Designing a nanobody against a PqqD family chaperone

The target is a PqqD family peptide modification chaperone from Acidobacteriota, possibly one domain of a larger protein. Its binding site spans helices, a short strand and adjoining loops, mixing hydrophobic and charged side chains.

Target sequence: MTPDSIPQMTPGYRLHPIQDVVLIPEGVLELSGPSRDILLEVDGKRTVREIVHHLAAKYEGADENEMLDDVVALLGRLAERGVLQG

Starting nanobody (VHH): QVQLVESGGGLVQAGASLRLSCAASGSVDFLAFIIMGWYRQAPGKQRELVAAIRPLTAVRNYADSVKGRFTISRDRAKNMVYLQMNSLKPEDTAVYYCNFTARLGDRRTESWGQGTQVTVSS

A model of the two together, with the target as the first chain:
Amino acid sequence: MTPDSIPQMTPGYRLHPIQDVVLIPEGVLELSGPSRDILLEVDGKRTVREIVHHLAAKYEGADENEMLDDVVALLGRLAERGVLQG
Amino acid sequence: QVQLVESGGGLVQAGASLRLSCAASGSVDFLAFIIMGWYRQAPGKQRELVAAIRPLTAVRNYADSVKGRFTISRDRAKNMVYLQMNSLKPEDTAVYYCNFTARLGDRRTESWGQGTQVTVSS
Repeated sequence: MTPDSIPQMTPGYRLHPIQDVVLIPEGVLELSGPSRDILLEVDGKRTVREIVHHLAAKYEGADENEMLDDVVALLGRLAERGVLQG
Repeated sequence: QVQLVESGGGLVQAGASLRLSCAASGSVDFLAFIIMGWYRQAPGKQRELVAAIRPLTAVRNYADSVKGRFTISRDRAKNMVYLQMNSLKPEDTAVYYCNFTARLGDRRTESWGQGTQVTVSS
């Protein structure tokens, strides 16, 4: 996972509409920290950098440069768990 | 089961600087934290928020009494949170505690350190 990657939910995986879980064929996969907030922005179309830019615009005082490394790390973790392709 | 250990406190004169460190250890991923912050408690007073950061967005909040003098930061790779305290005043004298809030699924867990003493003499 890099700033220029285009993350996409693994086919058959779906973010729960309310809870901090991903719905998978075997049941649920529990999310931690801010993972749900990031996954809400994953659309298979935008790069990680574009997602971070959008997220930073939603919060007064957000720092896009400080966010990018952590968002890349978080999305990389989710990809290792099989939640994401990209 | 996150353990927090503060360090960097001490006795200094007014106008000096100190940097507090909070080391997080245990089996919890540092990316699980949604709020990280510093509180302080002076003798006979209630514990008060000093500074907080939301690690996702890097949005920072400060008590009015420390704005412009204190800066909170984090280092994810080292599992550290810092409080840079500049232009210290006698009224900053307190025990400083770090506090992290983690979210796992629908559960929210707070962790507190045991505190580090900061004493500022005139």

All structures and outcomes here are computed predictions rather than measurements. Numbering runs sequentially along each chain, not by an antibody scheme. Substitutions are always in the binder, and each design is built on and compared with the reference, the best design so far.

1. Problem: Binder Leu31 in CDR1 touches target Ala73, Leu74 and Arg77, and Ala58 in CDR2 touches target Glu66. Do L31V and A58R reduce predicted affinity? Solution: Yes, it seems to decrease, so both are dropped. Val31 reaches only target Leu74. Arg58 forms salt bridges with target Glu66 and Asp70, but binder Arg60 and Arg74 lose theirs to Glu66, so the new charge may merely displace existing partners.

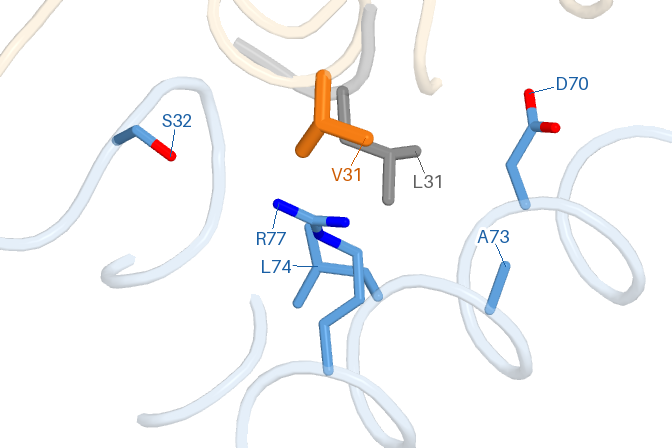
L31V near target Ala73, Leu74 and Arg77, with the old side chain gray, the new one orange and target residues blue. Dashes in these pictures mark polar contacts in a single prediction; only those that persist from model to model count as bonds in the text.

2. Problem: Binder Arg103 in CDR3 has a salt bridge to target Asp20 and a backbone hydrogen bond to target Gly33. Does R103K improve predicted binding? Solution: Yes, and this becomes the reference. Lysine keeps the positive charge and both interactions. Elsewhere, binder Asp106 nears the like-charged target Asp20 and binder Thr57 leaves target Met67, so the contacts do not explain the gain.

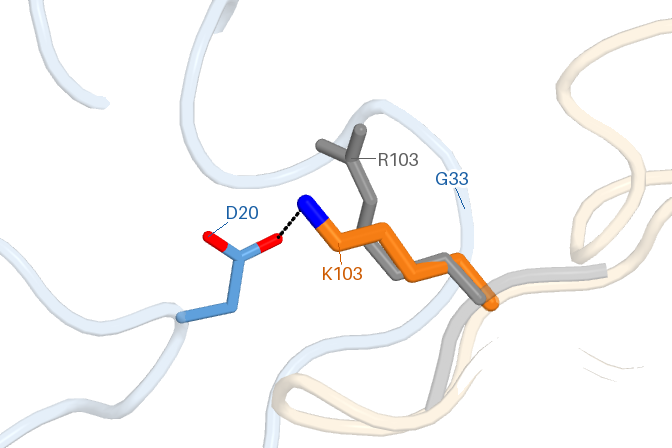
R103K with target Asp20 and Gly33.

3. Problem: Binder Phe33 in CDR1 grazes target Pro34, while Thr57 in CDR2 touches target Tyr59 and bonds to the Asp63 backbone. Say what F33D and T57I do to the modelled interaction. Solution: Nothing notable; it holds, and the reference stays. Asp33 rests on target Pro34, and Ile57 keeps Tyr59 without the backbone bond. Binder Phe30 gains target Leu74, Arg77 and Leu78, but binder Asp29 loses its salt bridge to Arg77. Gains and losses plausibly cancel.

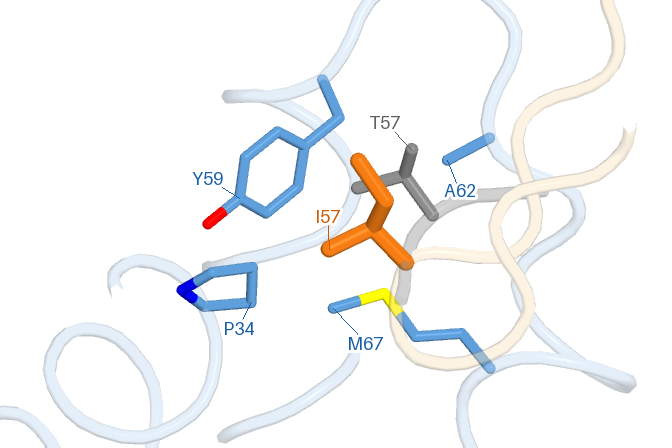
T57I with target Tyr59, Ala62 and Met67.

4. Problem: Binder Ile34 in CDR1 lies against target Gly33, and Thr57 contacts target Tyr59 and Asp63. How do I34R and T57V affect the computed thermodynamic favourability of binding? Solution: It falls sharply, and neither is kept. Arg34 adds a hydrogen bond to target Gly33 and a salt bridge to Asp37. However, Val57 lacks the backbone bond to target Asp63, and binder Asp106 leaves target Gln19 and Asp20. These shifts do not clearly account for so large a drop.

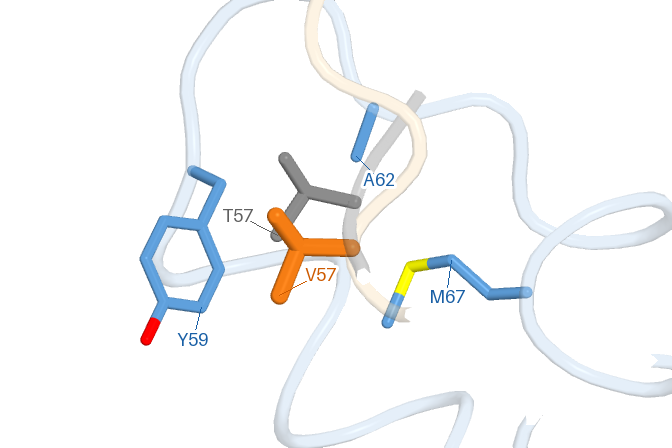
T57V with target Tyr59, Ala62 and Met67.

5. Problem: Binder Phe33 only brushes target Pro34, as Pro55 in CDR2 does target Asp70. Label the F33D, P55I variant as a predicted gain, loss or neutral for binding. Solution: Gain, and it becomes the reference. Asp33 touches target Pro34 and makes a backbone hydrogen bond with Ser32, while Ile55 stays peripheral. Binder Phe30 again settles against target Leu74, Arg77 and Leu78 as binder Asp29 loses its salt bridge. That rearrangement also accompanies F33D in design 3, without a gain, so the combination may matter.

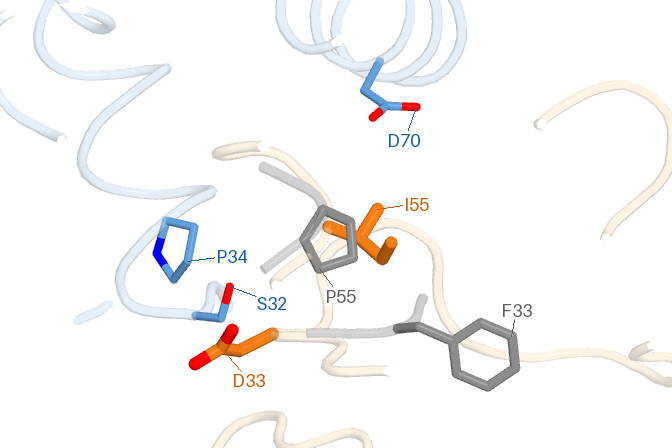
F33D and P55I with target Ser32, Pro34 and Asp70, the old binder laid onto the new pose.

6. Problem: In CDR2, binder Arg54 skims target Pro34, and Ala58 now nestles against target Asp63, Glu66 and Met67. Do R54I and A58S reduce predicted affinity? Solution: Yes, it seems to decrease, and the reference stands. Ile54 makes no lasting contact. Ser58 hydrogen-bonds to the target's Asp63 backbone but leaves Glu66 and Met67, and binder Asp33 loses its bond to target Ser32. Either substitution could be responsible.

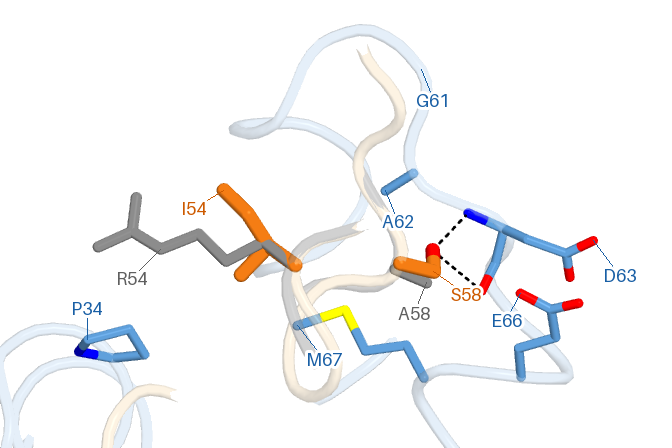
A58S and R54I with target Pro34, Asp63, Glu66 and Met67.

7. Problem: Binder Leu31 now sits among target Leu29, Leu31, Leu74 and Leu78, and Leu56 in CDR2 touches target Pro34, Ser35, Ile38 and Leu74. Do L31V and L56S improve predicted binding? Solution: No, they make it much worse and are discarded. The binder can no longer be placed reliably. Shortening both leucines, and making one polar, probably strips away the central hydrophobic contact.

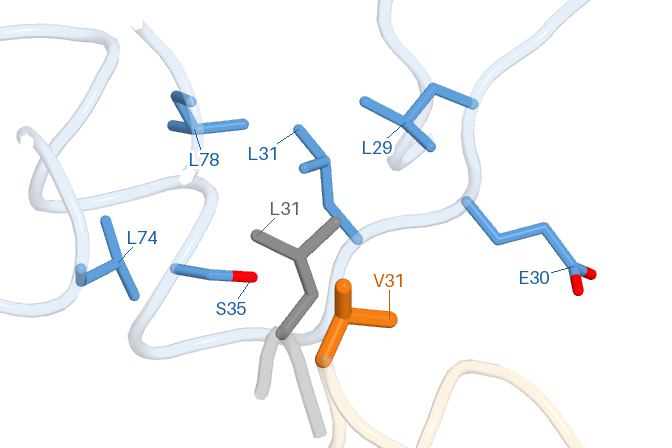
L31V with target Leu29, Leu31, Leu74 and Leu78, the variant laid onto the earlier pose.

8. Problem: Binder Gly105 in CDR3 has only slight contact with target Glu30 and Leu31. Say what G105K does to the modelled interaction. Solution: Little changes, so the reference remains. Lys105 leans on target Glu30 without forming a salt bridge, and binder Leu31 gains a backbone-to-backbone bond with target Ser32. This position appears to have room for a long side chain without rewarding it.

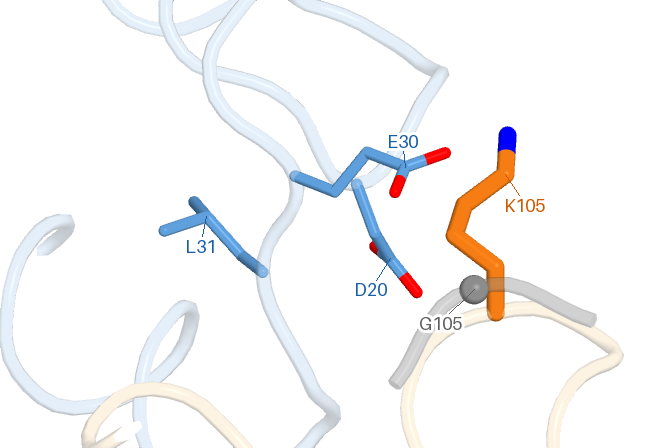
G105K with target Asp20, Glu30 and Leu31.

9. Problem: Binder Leu56 lies between target Pro34, Ser35, Ile38 and Leu74, and Arg60 in CDR2 has a salt bridge to target Glu66. How do L56W and R60Y affect the computed favourability of binding? Solution: It goes down, and both are dropped. Trp56 touches target Asp70 and Leu74 but leaves Pro34, Ser35 and Ile38, suggesting that the ring is too bulky for leucine's niche. Tyr60 replaces the salt bridge with a hydrogen bond.

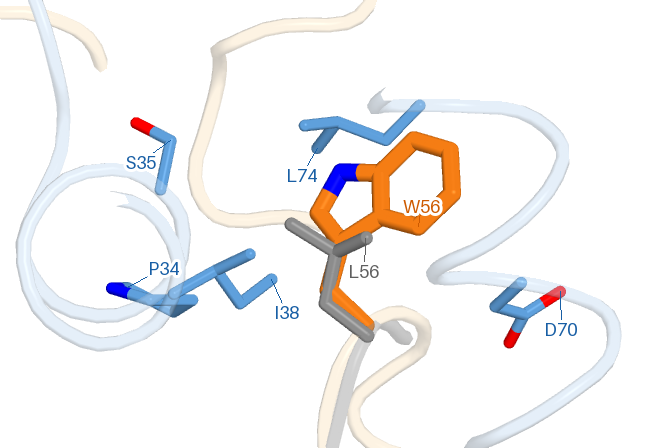
L56W with target Pro34, Ile38, Asp70 and Leu74.

10. Problem: Binder Arg54 grazes target Pro34, and Lys103 now only brushes target Ser32. Label the R54K, K103S variant as a predicted gain, loss or neutral. Solution: A large loss, so the reference stays. No dependable binding arrangement emerges. Such faint original contacts cannot explain this, though either residue might support the shape of its loop.

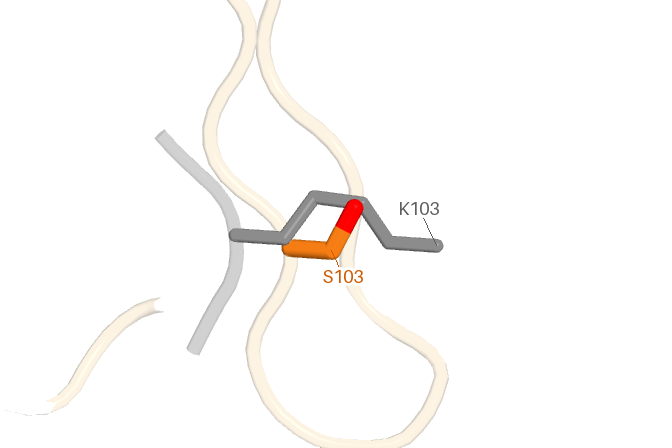
K103S, with no target residue close enough to be drawn.

11. Problem: Binder Arg54 lies at the edge of target Pro34, while Arg108 in CDR3 has no consistent target partner. Do R54I and R108Y reduce predicted affinity? Solution: Yes, it seems to decrease, and neither is retained. Neither new residue engages the target, and binder Ala58 loses target Met67. R54I comes with that same loss in design 6, hinting that Arg54 helps position CDR2.

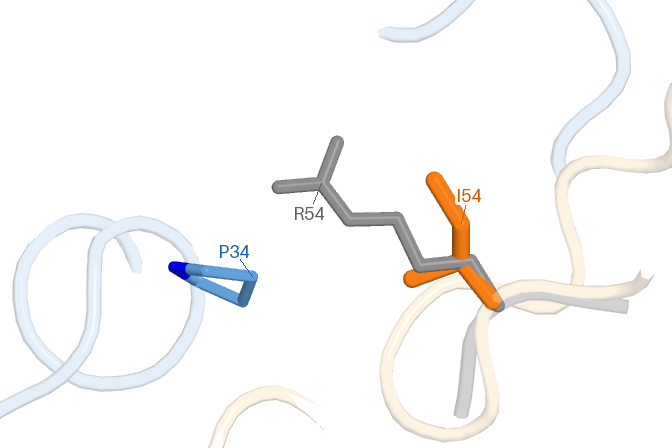
R54I with target Pro34.

12. Problem: Binder Ile55 skims target Asp70, and Val59 in CDR2 rests on target Tyr59 and Ala62. Do I55Y and V59R improve predicted binding? Solution: No, it becomes far worse, and the reference holds. Tyr55 remains marginal. Arg59 turns to target Glu60, bonding to its backbone and abandoning Tyr59 and Ala62. That polar contact may be a poor replacement for a compact nonpolar fit.

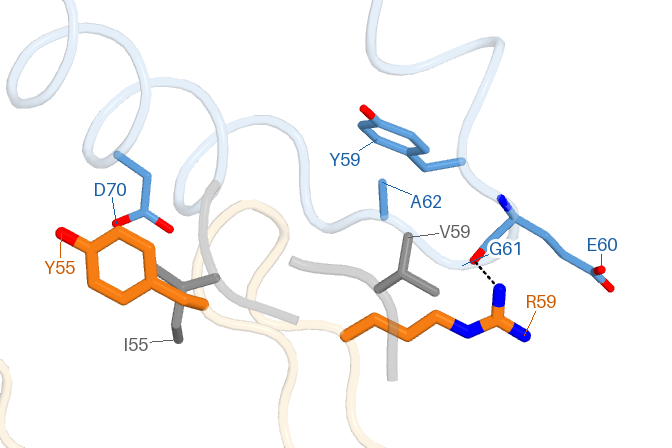
V59R and I55Y with target Tyr59, Glu60, Ala62 and Asp70.

13. Problem: Binder Phe30 in CDR1 covers target Leu74, Arg77 and Leu78, and Leu104 in CDR3 touches target Glu30, Leu31 and Ser32. Say what F30I and L104Q do to the modelled interaction. Solution: They loosen it and are set aside. Ile30 no longer reaches target Leu78, while Gln104 bonds to the target's Glu30 backbone but leaves Leu31 and Ser32. Both give up contact with a target leucine, a likely cost.

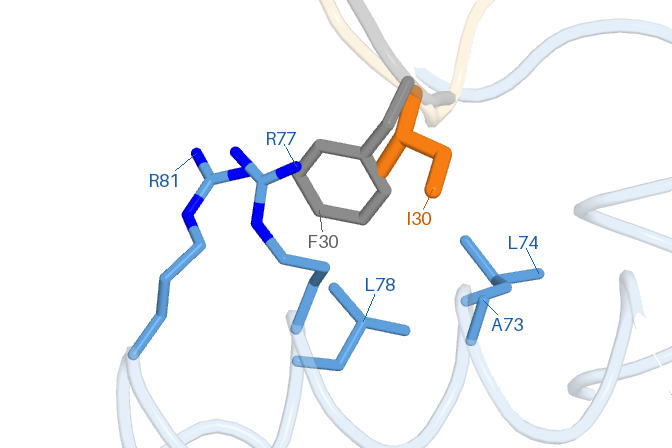
F30I with target Leu74, Arg77 and Leu78.

14. Problem: Binder Leu56 contacts target Pro34, Ser35, Ile38 and Leu74, and Val59 contacts target Tyr59 and Ala62. How do L56A and V59S affect the computed favourability of binding? Solution: It drops steeply, leaving the reference unchanged. The prediction yields no trustworthy placement of the binder. These smaller side chains probably leave CDR2 too little hydrophobic surface to anchor it.

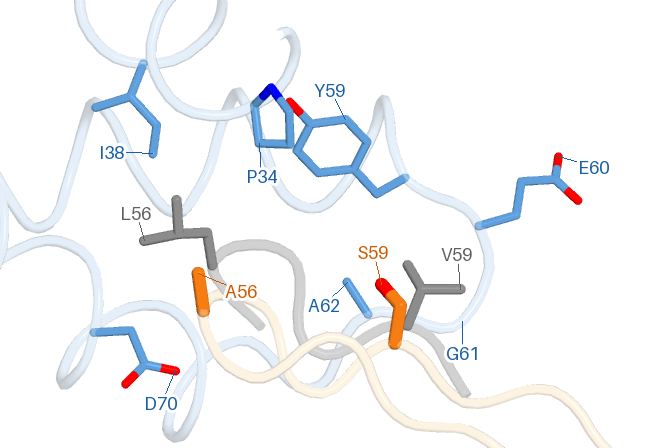
L56A and V59S with target Pro34, Ile38, Tyr59 and Ala62, the variant laid onto the earlier pose.

15. Problem: Binder Ile34 now has no regular target contact, and Thr57 touches target Pro34 and Tyr59. Label the I34R, T57I variant as a predicted gain, loss or neutral. Solution: Gain, giving a new reference. Arg34 makes no lasting contact either. Ile57 spans target Tyr59 and Met67, and binder Ala58 gains a backbone bond to target Asp63, although binder Val59 leaves target Tyr59. Better hydrophobic packing may help, but these substitutions bring no gain in designs 3 and 4, so context seems to matter.

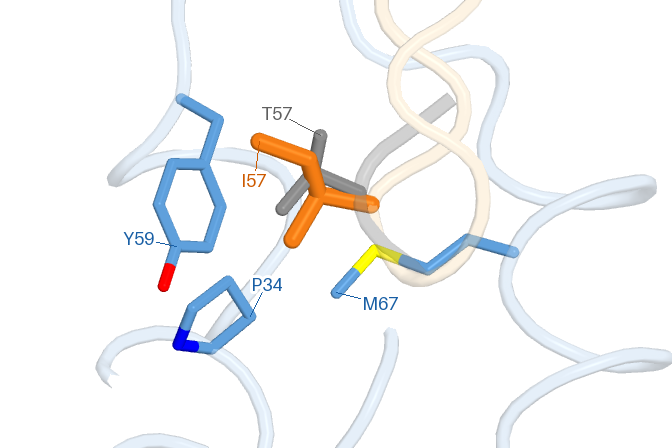
T57I with target Pro34, Tyr59 and Met67.

16. Problem: Binder Leu56 touches target Pro34, Ser35 and Leu74, and Ile57 touches target Tyr59 and Met67. Do L56V and I57N reduce predicted affinity? Solution: Yes, it seems to decrease greatly, so both are rejected. Val56 contacts only target Ile38, and binder Leu31 also loses target Leu74. Asn57 keeps its neighbours but presents them with a polar amide. Uncovering Leu74 and weakening the nonpolar fit may both contribute.

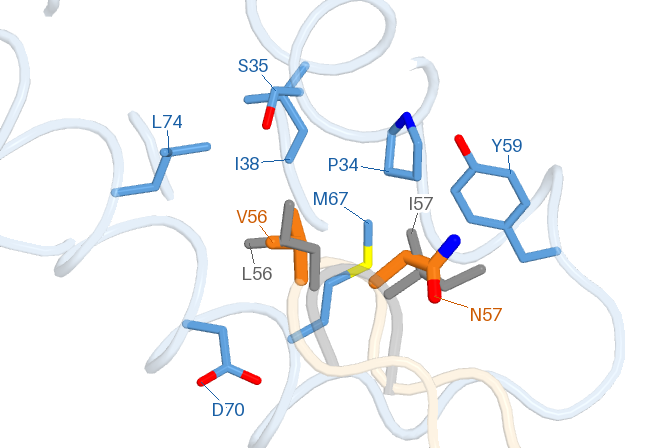
L56V and I57N with target Ile38, Tyr59, Met67 and Leu74.

17. Problem: Binder Arg54 brushes target Pro34, while Leu56 lies against target Pro34, Ser35 and Leu74. Do R54G and L56W improve predicted binding? Solution: No, they make it much worse, and the reference stays. Gly54 has no stable contact, and Trp56 again shifts to target Asp70 and Leu74. Binder Leu31 loses target Leu74, and binder Ala58 loses packing against target Asp63 and Met67. A bulky ring in a more flexible loop may unsettle the fit.

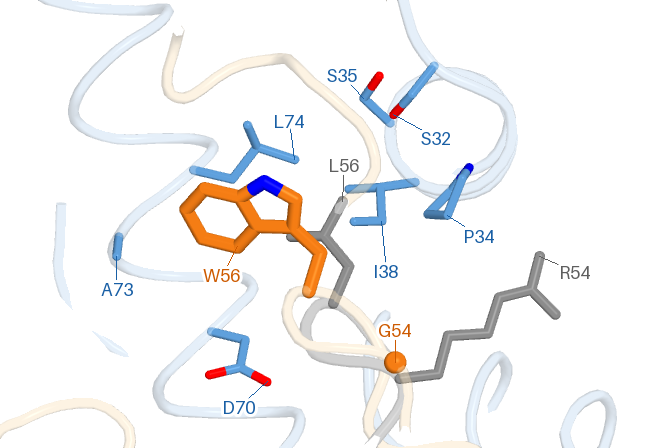
L56W and R54G with target Pro34, Ser35, Asp70 and Leu74.

18. Problem: Binder Ala58 bonds to the target's Asp63 backbone and sits against Asp63, Glu66 and Met67. Say what A58S does to the modelled interaction. Solution: It holds about steady, so alanine stays. Ser58 preserves these contacts and adds a hydrogen bond to target Glu66, while binder Arg74 loses its salt bridge there, perhaps an even trade. This tolerance points toward R54I as the problem in design 6, though the reference differs.

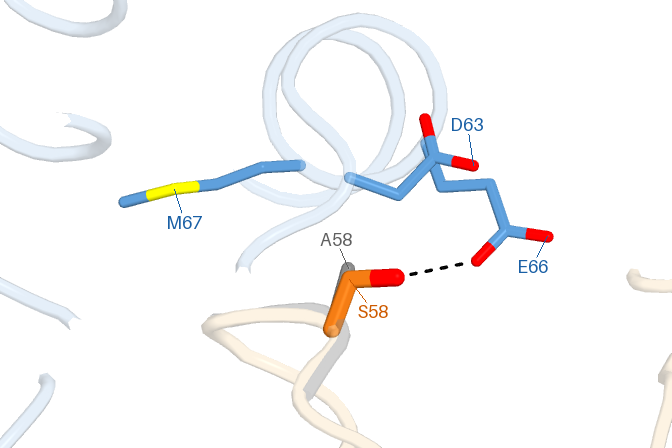
A58S with target Asp63, Glu66 and Met67.

19. Problem: Binder Ile55 grazes target Asp70, and Arg60 forms a salt bridge with target Glu66. How do I55V and R60T affect the computed favourability of binding? Solution: It is essentially unaffected, and neither is adopted. Val55 stays peripheral, and Thr60 loses touch with the target. The salt bridge appears dispensable, perhaps because binder Arg74 also pairs with Glu66.

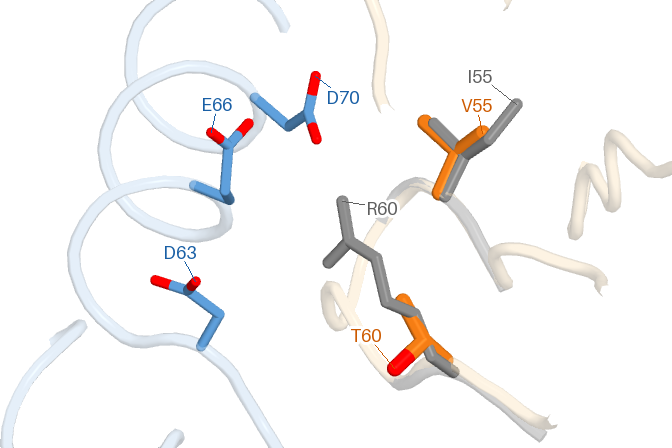
R60T and I55V with target Asp63, Glu66 and Asp70.

The best design overall is design 15, carrying F33D, I34R, P55I, T57I and R103K. Its interface is confidently modelled, and its predicted binding is far better than that of the start.

Final sequence: QVQLVESGGGLVQAGASLRLSCAASGSVDFLADRIMGWYRQAPGKQRELVAAIRILIAVRNYADSVKGRFTISRDRAKNMVYLQMNSLKPEDTAVYYCNFTAKLGDRRTESWGQGTQVTVSS

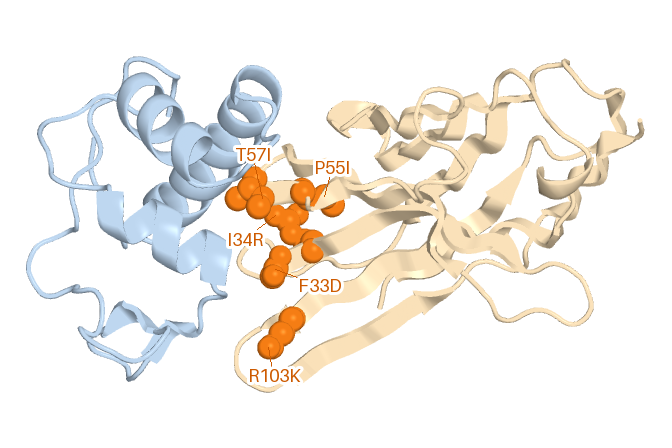
The final complex, with the target pale blue, the binder pale orange and side chains that differ from the start as orange spheres.

The predictions favor a hydrophobic centre around target Leu74, although most evidence comes from paired substitutions. Binder Phe30 and Leu31 cover target Leu74 and Leu78, Leu56 bridges target Pro34 and Leu74, and Leu104 lies on target Glu30 and Leu31. In CDR2, the favored pattern continues with nonpolar Ile57 against target Tyr59 and Met67, a small alanine or serine at 58, and compact Val59 against target Ala62.

Around this centre, binder Asp33 makes a backbone hydrogen bond with target Ser32, and positive side chains meet the target's acids: framework Arg74 and Arg76 at Asp70, Arg74 and the apparently replaceable Arg60 at Glu66, and Arg107 at Glu30. The predictions also favor keeping binder Arg54 and Lys103 despite their slight contact. They argue against shrinking binder residues 30 or 31, making 56 smaller or bulkier, and trading nonpolar packing for extra polar bonds.